Predicted effects of mutations in a nanobody aimed at an Xre-family antitoxin from Vibrio crassostreae

The target is an MbcA/ParS/Xre antitoxin family protein from Vibrio crassostreae, shown here as a sequence that may be one domain of it. The binder is a nanobody. Structures and binding outcomes alike are computed predictions of interface quality, and no experiment stands behind them. Residues are numbered sequentially along each chain, not by an antibody scheme.

Target sequence: MRDGSTGLPNEADIRSRARHLLTIHKYLRLLYPKNKELLYGWVRMHNNHLGGLTPLDVMMTGDFQRVIALLNKQVQH

Starting nanobody: QVQLVESGGGLVRPGGSLRLSCAASGSISDLLSMGWYRQAPGKQRELVARIDLAGNTNYADSVKGRFTISRDNAKNAVYLQMNSLKPEDTAVYYCNADDGYLDDDDYWGQGTQVTVSS

Computed backbone of the complex, before any changes:
Amino acid sequence: MRDGSTGLPNEADIRSRARHLLTIHKYLRLLYPKNKELLYGWVRMHNNHLGGLTPLDVMMTGDFQRVIALLNKQVQH
Amino acid sequence: QVQLVESGGGLVRPGGSLRLSCAASGSISDLLSMGWYRQAPGKQRELVARIDLAGNTNYADSVKGRFTISRDNAKNAVYLQMNSLKPEDTAVYYCNADDGYLDDDDYWGQGTQVTVSS
Repeated sequence: MRDGSTGLPNEADIRSRARHLLTIHKYLRLLYPKNKELLYGWVRMHNNHLGGLTPLDVMMTGDFQRVIALLNKQVQH
Repeated sequence: QVQLVESGGGLVRPGGSLRLSCAASGSISDLLSMGWYRQAPGKQRELVARIDLAGNTNYADSVKGRFTISRDNAKNAVYLQMNSLKPEDTAVYYCNADDGYLDDDDYWGQGTQVTVSS
């Protein structure tokens, strides 16, 4: 738990999640600019590089960086 | 240009299996992504499964654990093994391929009907 000094933990956590989601969307637009169904559906599809989980499953555990790392690796191609 | 030729559709009882095949022909560079979409009457087309050159796969939740996509890069072919079929899997299934060039349209097959019914 945060030390409770300034900035409520919920507010900072919400801002961090929002920043991660914007980053994920940016990668998806780079990868799938022509495929709106995949662009908007990718997070709900089961991915073998996530052990068969969906990106949404992984994000719900808080592990946005695992999803971002997957996308980053694909963009560098 | 690339042409996609689909096969393997048909009529099957609930719980049955079908294997769809799609082969690319024509003037080909390596296809970055191949996959299957489906469209049932009165519904929007949905992505069922895709696979890229590196073997990364994506499956719709509705087919996870029942359908398996695979590809043969030497033949530029993609396959969809469909097990434990349900009436809600009834649709026209379309093969799709993306060559990776941003200014090119995707390639689409003509579709093959899959009907799951008693």

The site combines helix residues E37, L38, W42, L70 and Q74 of the target with loop residues Y32 to N35, M45 to H49 and G52. It is largely polar, with a positive charge at K34 and nonpolar patches at L38 and M45. In the starting model, binder CDR2 lies along the M45 to H49 loop: N56 hydrogen-bonds to N47, N48, H49 and Q74, T57 to N48, and N58 packs against M45. Binder CDR3 reaches K34 through salt bridges from D98 and D106, while L102 packs on P33. Framework residues Y37, L47, D61 and K64 add contacts around the edge. Each step below is compared with the reference, meaning the best design so far.

Step 1. The mutation is N58D, in CDR2. In the reference, N58 packs against target M45. The mutant is predicted to bind far worse, and the reference stays unchanged. The model finds no dependable placement for D58, so its contacts cannot be read. Aspartate is close to asparagine in size, so the likely problem is a negative charge placed beside a nonpolar methionine.

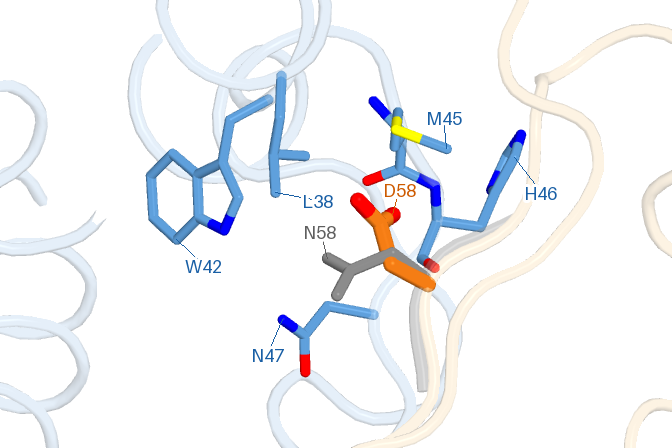
N58D in close-up, laid onto the earlier design's pose, with the old side chain gray, the new one orange and target residues L38, W42, M45, H46 and N47 blue. Throughout, dashed lines are the polar contacts of just the one model drawn; the text counts only contacts that most of the models share.

Step 2. N58F tests the same position, where asparagine packs on target M45. Predicted affinity is much lower, and the mutation is not carried forward. Again the binder is not placed reliably. An aromatic ring is far larger than asparagine and lacks its polar group; excess bulk is a plausible cause.

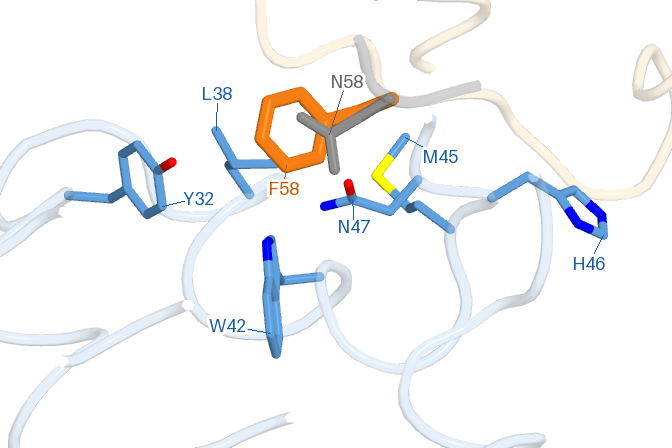
N58F in close-up, with target residues Y32, L38, W42, M45, H46 and N47.

Step 3. Two neighboring CDR2 residues change together: N56V + T57G. N56 hydrogen-bonds to target N47, N48, H49 and Q74 and packs on H49; T57 bonds to N48 through both backbone and side chain, and packs on it. The modelled interface deteriorates, so the reference stands. No trustworthy contacts emerge for either new residue. Both mutations remove polar side chains from a polar stretch of the target, which may explain the loss, but their shares cannot be separated here.

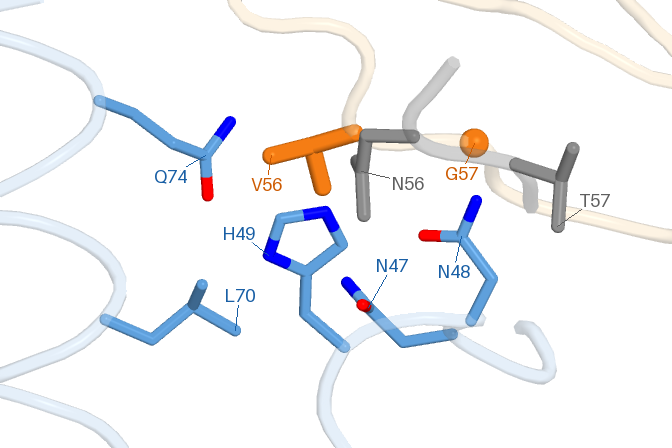
N56V + T57G in close-up, with target residues N47, N48, H49, L70 and Q74.

Step 4. N56V is now made alone, replacing the asparagine that bonds to N47, N48, H49 and Q74. It is expected to reduce affinity, and the reference is kept. The pose is too uncertain to show what V56 touches. Valine has no polar side-chain group to replace those hydrogen bonds, a likely reason for the drop. This mutation is therefore predicted to be harmful without any change at T57.

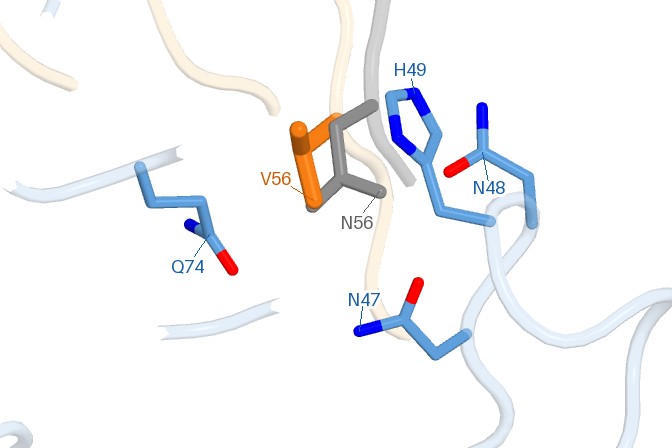
N56V in close-up, with target residues N47, N48, H49 and Q74.

Step 5. N56G + D106N pairs the same CDR2 position with one in CDR3, where D106 forms a salt bridge with target K34. The pair is predicted to bind far worse and is dropped. Neither new residue has a well-defined position in the model. Glycine removes the polar side chain of N56, and asparagine removes the negative charge facing K34; either loss could contribute, and the step does not divide the blame.

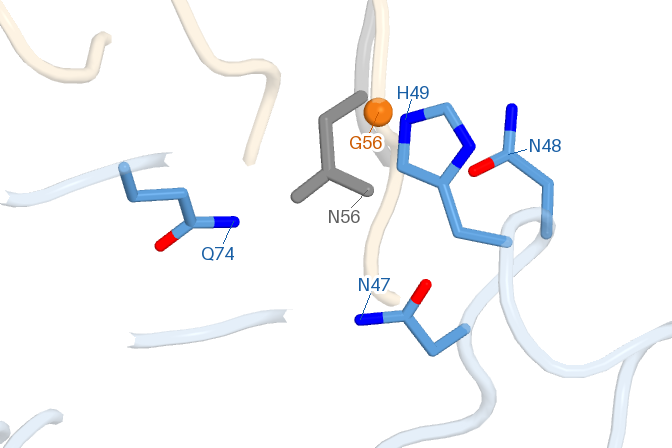
N56G in close-up, with target residues N47, N48, H49 and Q74.

Step 6. R50M + Y101D alters CDR2 and CDR3. R50 packs on target L38, while Y101 uses its backbone to hydrogen-bond to K34. Predicted affinity decreases, leaving the reference as it was. The model offers no reliable view of M50 or D101. Methionine is nonpolar and could in principle suit L38, so the contacts alone do not explain the result.

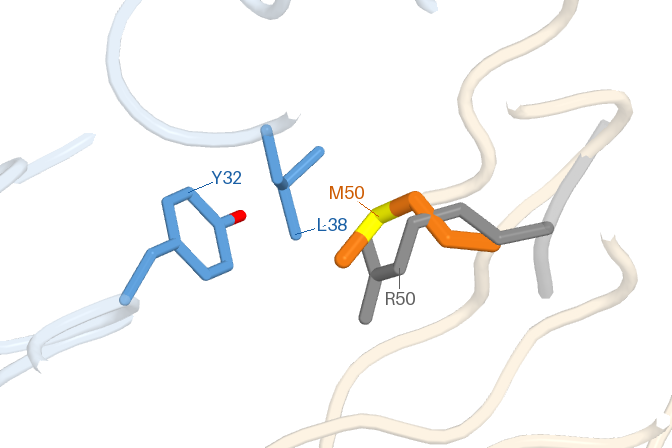
R50M in close-up, with target residues Y32 and L38.

Step 7. R50Y + D104E returns to R50, on target L38, and adds D104, whose backbone hydrogen-bonds to K34. The modelled interface deteriorates sharply, and neither mutation is retained. The new side chains cannot be placed with confidence. D104E preserves the negative charge, whereas R50Y, like R50M, gives up a positive one. That shared loss may matter, but R50 has not been tested alone.

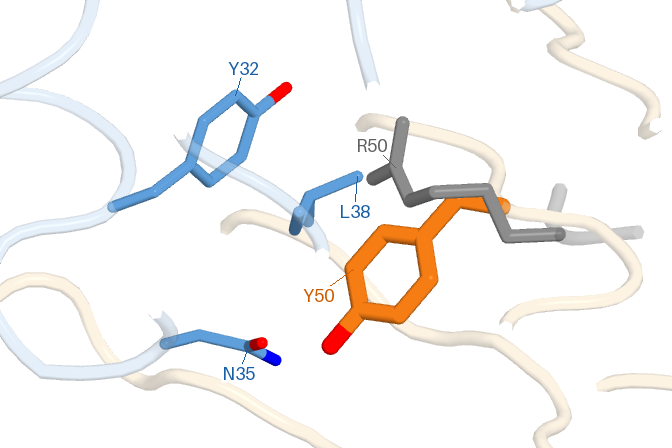
R50Y in close-up, with target residues Y32, N35 and L38.

Step 8. T57L + Y59K changes two CDR2 residues. T57 bonds to target N48 through backbone and side chain; Y59 pairs backbone to backbone with H46. The double mutant is expected to have far lower affinity, and the reference remains. Its contacts are unresolved. Leucine cannot supply threonine's side-chain hydrogen bond, and lysine trades an aromatic ring for a charge, so either could be at fault.

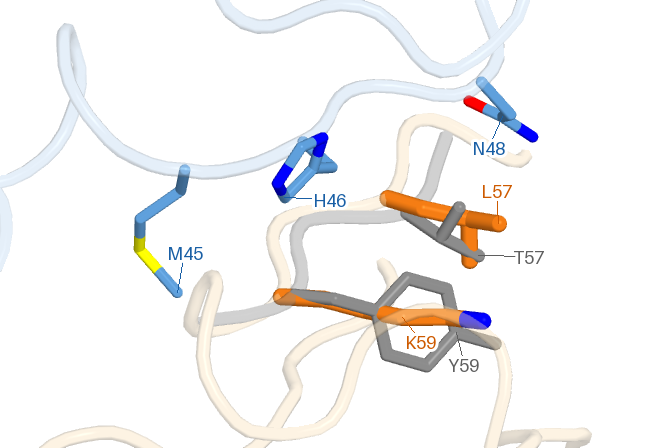
T57L + Y59K in close-up, laid onto the earlier design's pose, with target residues M45, H46 and N48.

Step 9. N58Q + Y59W again changes adjacent CDR2 residues: N58, packed on target M45, and Y59, bonded to H46 through its backbone. Predicted affinity is far higher, and both mutations enter the reference. Q58 still packs on M45. W59 keeps the backbone bond and now also packs on H46, N47, N48 and G52, even as L47 loses its contacts with E37 and T57 its packing on N48. The broad aromatic surface of tryptophan probably helps, though the pair shares the credit for now.

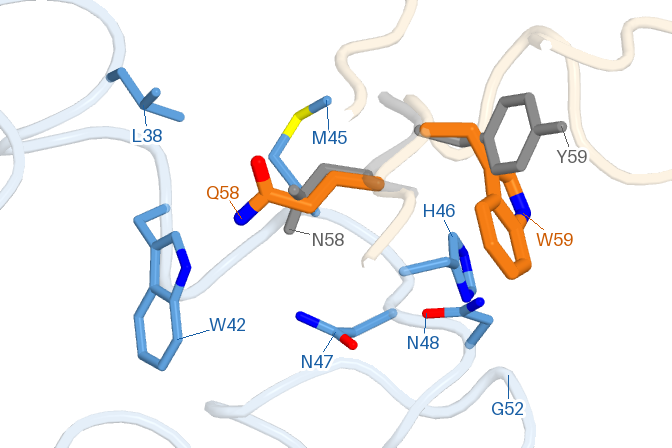
N58Q + Y59W in close-up, with target residues L38, W42, M45, H46, N47, N48 and G52.

Step 10. L53I is a change within CDR2 at a residue with no lasting contact to the target. Predicted affinity is essentially unchanged, and the reference keeps L53. I53 makes no lasting contact either. Leucine and isoleucine are similar in size and both nonpolar, which fits the flat result.

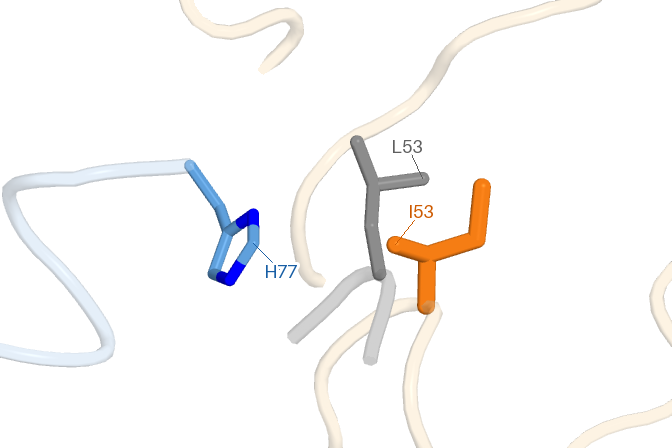
L53I in close-up, with target residue H77.

Step 11. T57K replaces the threonine that bonds to target N48 through backbone and side chain. The mutant is predicted to bind worse, so T57 stays. K57 retains the backbone bonds and packs on N48, but the side-chain hydrogen bond is gone. Its loss, together with the added positive charge, is a reasonable explanation.

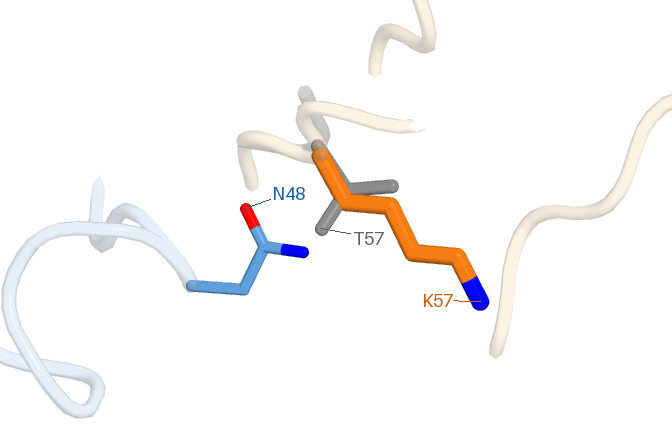
T57K in close-up, with target residue N48.

Step 12. N56V + W59Y removes the asparagine that bonds to N47, N48, H49 and Q74, and the tryptophan that packs on H46, N47, N48 and G52. A large fall in affinity is predicted, and the reference is untouched. No firm pose remains from which to read contacts. Lost polarity at 56 and a smaller aromatic surface at 59 both fit the result, without showing which weighs more.

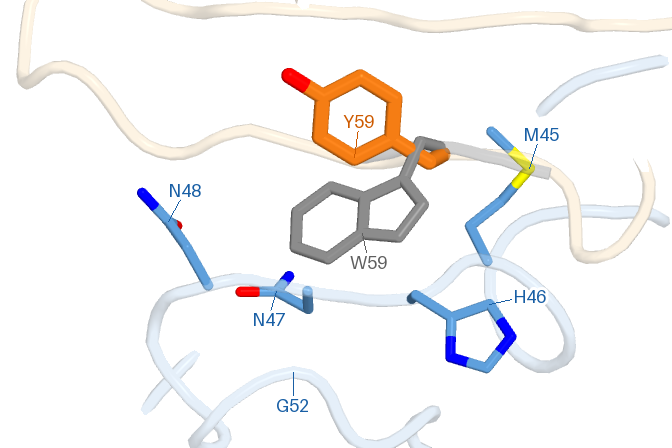
W59Y in close-up, with target residues M45, H46, N47, N48 and G52.

Step 13. Q58N restores asparagine at 58, where glutamine packs on target M45. The modelled interface improves greatly, and N58 joins W59 in the reference. N58 packs on M45 just as Q58 did, so that contact does not explain the gain. Elsewhere, T57 packs on N48 and D106 forms a salt bridge with K34, while N56 loses its bond to N48. The shorter side chain may let its neighbors settle better. Since the reference now differs from the starting design only by Y59W, that mutation alone accounts for the predicted gain over the start.

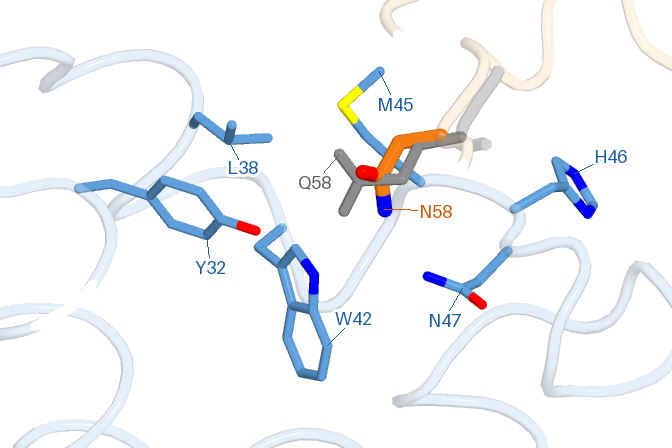
Q58N in close-up, with target residues Y32, L38, W42, M45, H46 and N47.

Step 14. D52I changes a CDR2 aspartate that only grazes target Q74. It is expected to reduce affinity severely and is not kept. The position of I52 is unclear. Exchanging a charged side chain for a greasy one may be unfavorable here, but so slight a contact does not explain so large a loss.

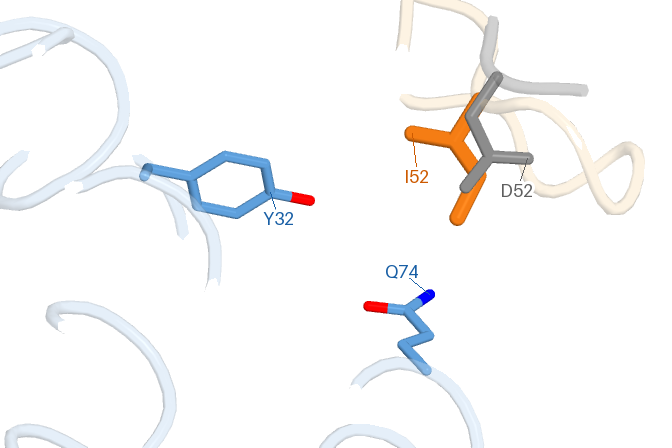
D52I in close-up, with target residues Y32 and Q74.

Step 15. N58L puts a larger nonpolar side chain at the position facing target M45. Predicted affinity drops far below that of the reference, which keeps N58. L58 actually gains packing on L38, W42, M45 and N47, and binder R45 forms a salt bridge with E37. In exchange, R50 loses L38, T57 its packing on N48, and D106 its salt bridge with K34. The larger side chain may gain local packing at the expense of its neighbors.

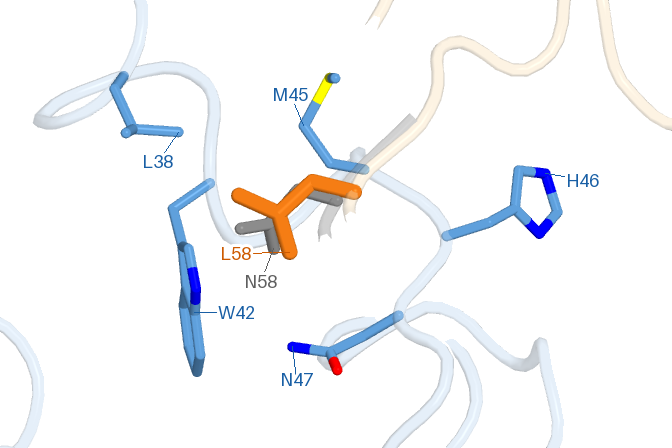
N58L in close-up, with target residues L38, W42, M45, H46 and N47.

Step 16. G55T + D104P joins a CDR2 glycine, whose backbone bonds to target N48, with a CDR3 aspartate lying at the fringe of K34. The double mutant is predicted to bind far worse, and the reference holds. T55 keeps the backbone bond, but P104 has no lasting contact, and CDR3 loses the D98 salt bridge and Y101 backbone bond to K34 as well as L102 packing on P33. Proline's rigidity may disturb that loop, though the pairing leaves this unproven.

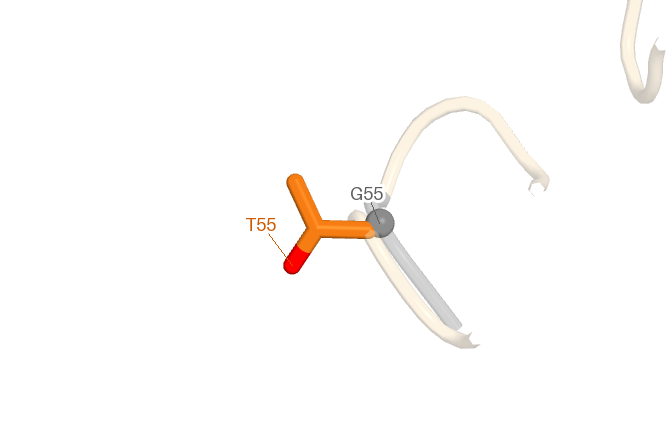
G55T in close-up, with no target residue near enough to be drawn.

Step 17. N56G + W59Y removes the side chain that bonds to N47 and packs on H49, and shrinks the aromatic group resting on H46, N47, N48 and G52. Predicted affinity is much lower, and neither mutation is adopted. The model does not fix the new residues in place. W59Y alone would restore the starting design, already predicted to be far weaker, so reduced aromatic surface likely contributes; the share of N56G remains unknown.

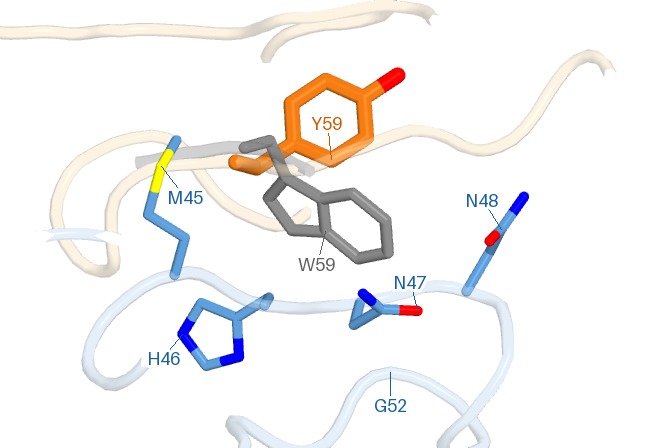
W59Y in close-up, with target residues M45, H46, N47, N48 and G52.

The overall best is the reference set at step 13: the starting nanobody with the single mutation Y59W, predicted to bind far better than the start.

Final nanobody: QVQLVESGGGLVRPGGSLRLSCAASGSISDLLSMGWYRQAPGKQRELVARIDLAGNTNWADSVKGRFTISRDNAKNAVYLQMNSLKPEDTAVYYCNADDGYLDDDDYWGQGTQVTVSS

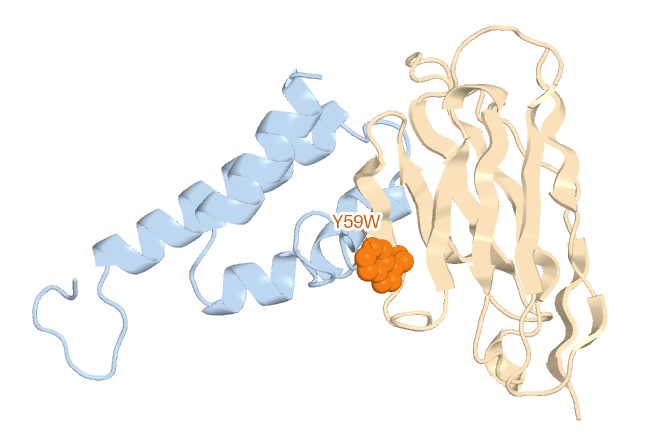
The whole final complex, with the target pale blue, the binder pale orange and the side chains that differ from the start shown as orange spheres.

What the predictions favor is a CDR2 matched closely to the target's M45 to H49 loop. Position 59 wants a broad aromatic side chain: tryptophan covers H46, N47, N48 and G52, and is favored well above tyrosine. Position 58 wants a small, neutral, polar residue against M45. Asparagine is preferred to aspartate, phenylalanine, glutamine and leucine, so charge and extra length or bulk are best avoided there, even when they add contacts.

Position 56 favors asparagine, which can bond to the polar loop; valine alone is predicted to hurt, while glycine was seen only in combinations. Position 57 favors threonine, whose side chain bonds to N48; lysine alone is unfavorable, and leucine and glycine appear only in losing pairs. D52 is best kept, for reasons the contacts leave open, whereas position 53 tolerates leucine or isoleucine.

In CDR3, acidic D98 and D106 suit the positive K34, and L102 suits P33. These lessons are more tentative, because every CDR3 mutation came with another in CDR2. The same caution applies to R50 and G55, so keeping both is the safer choice.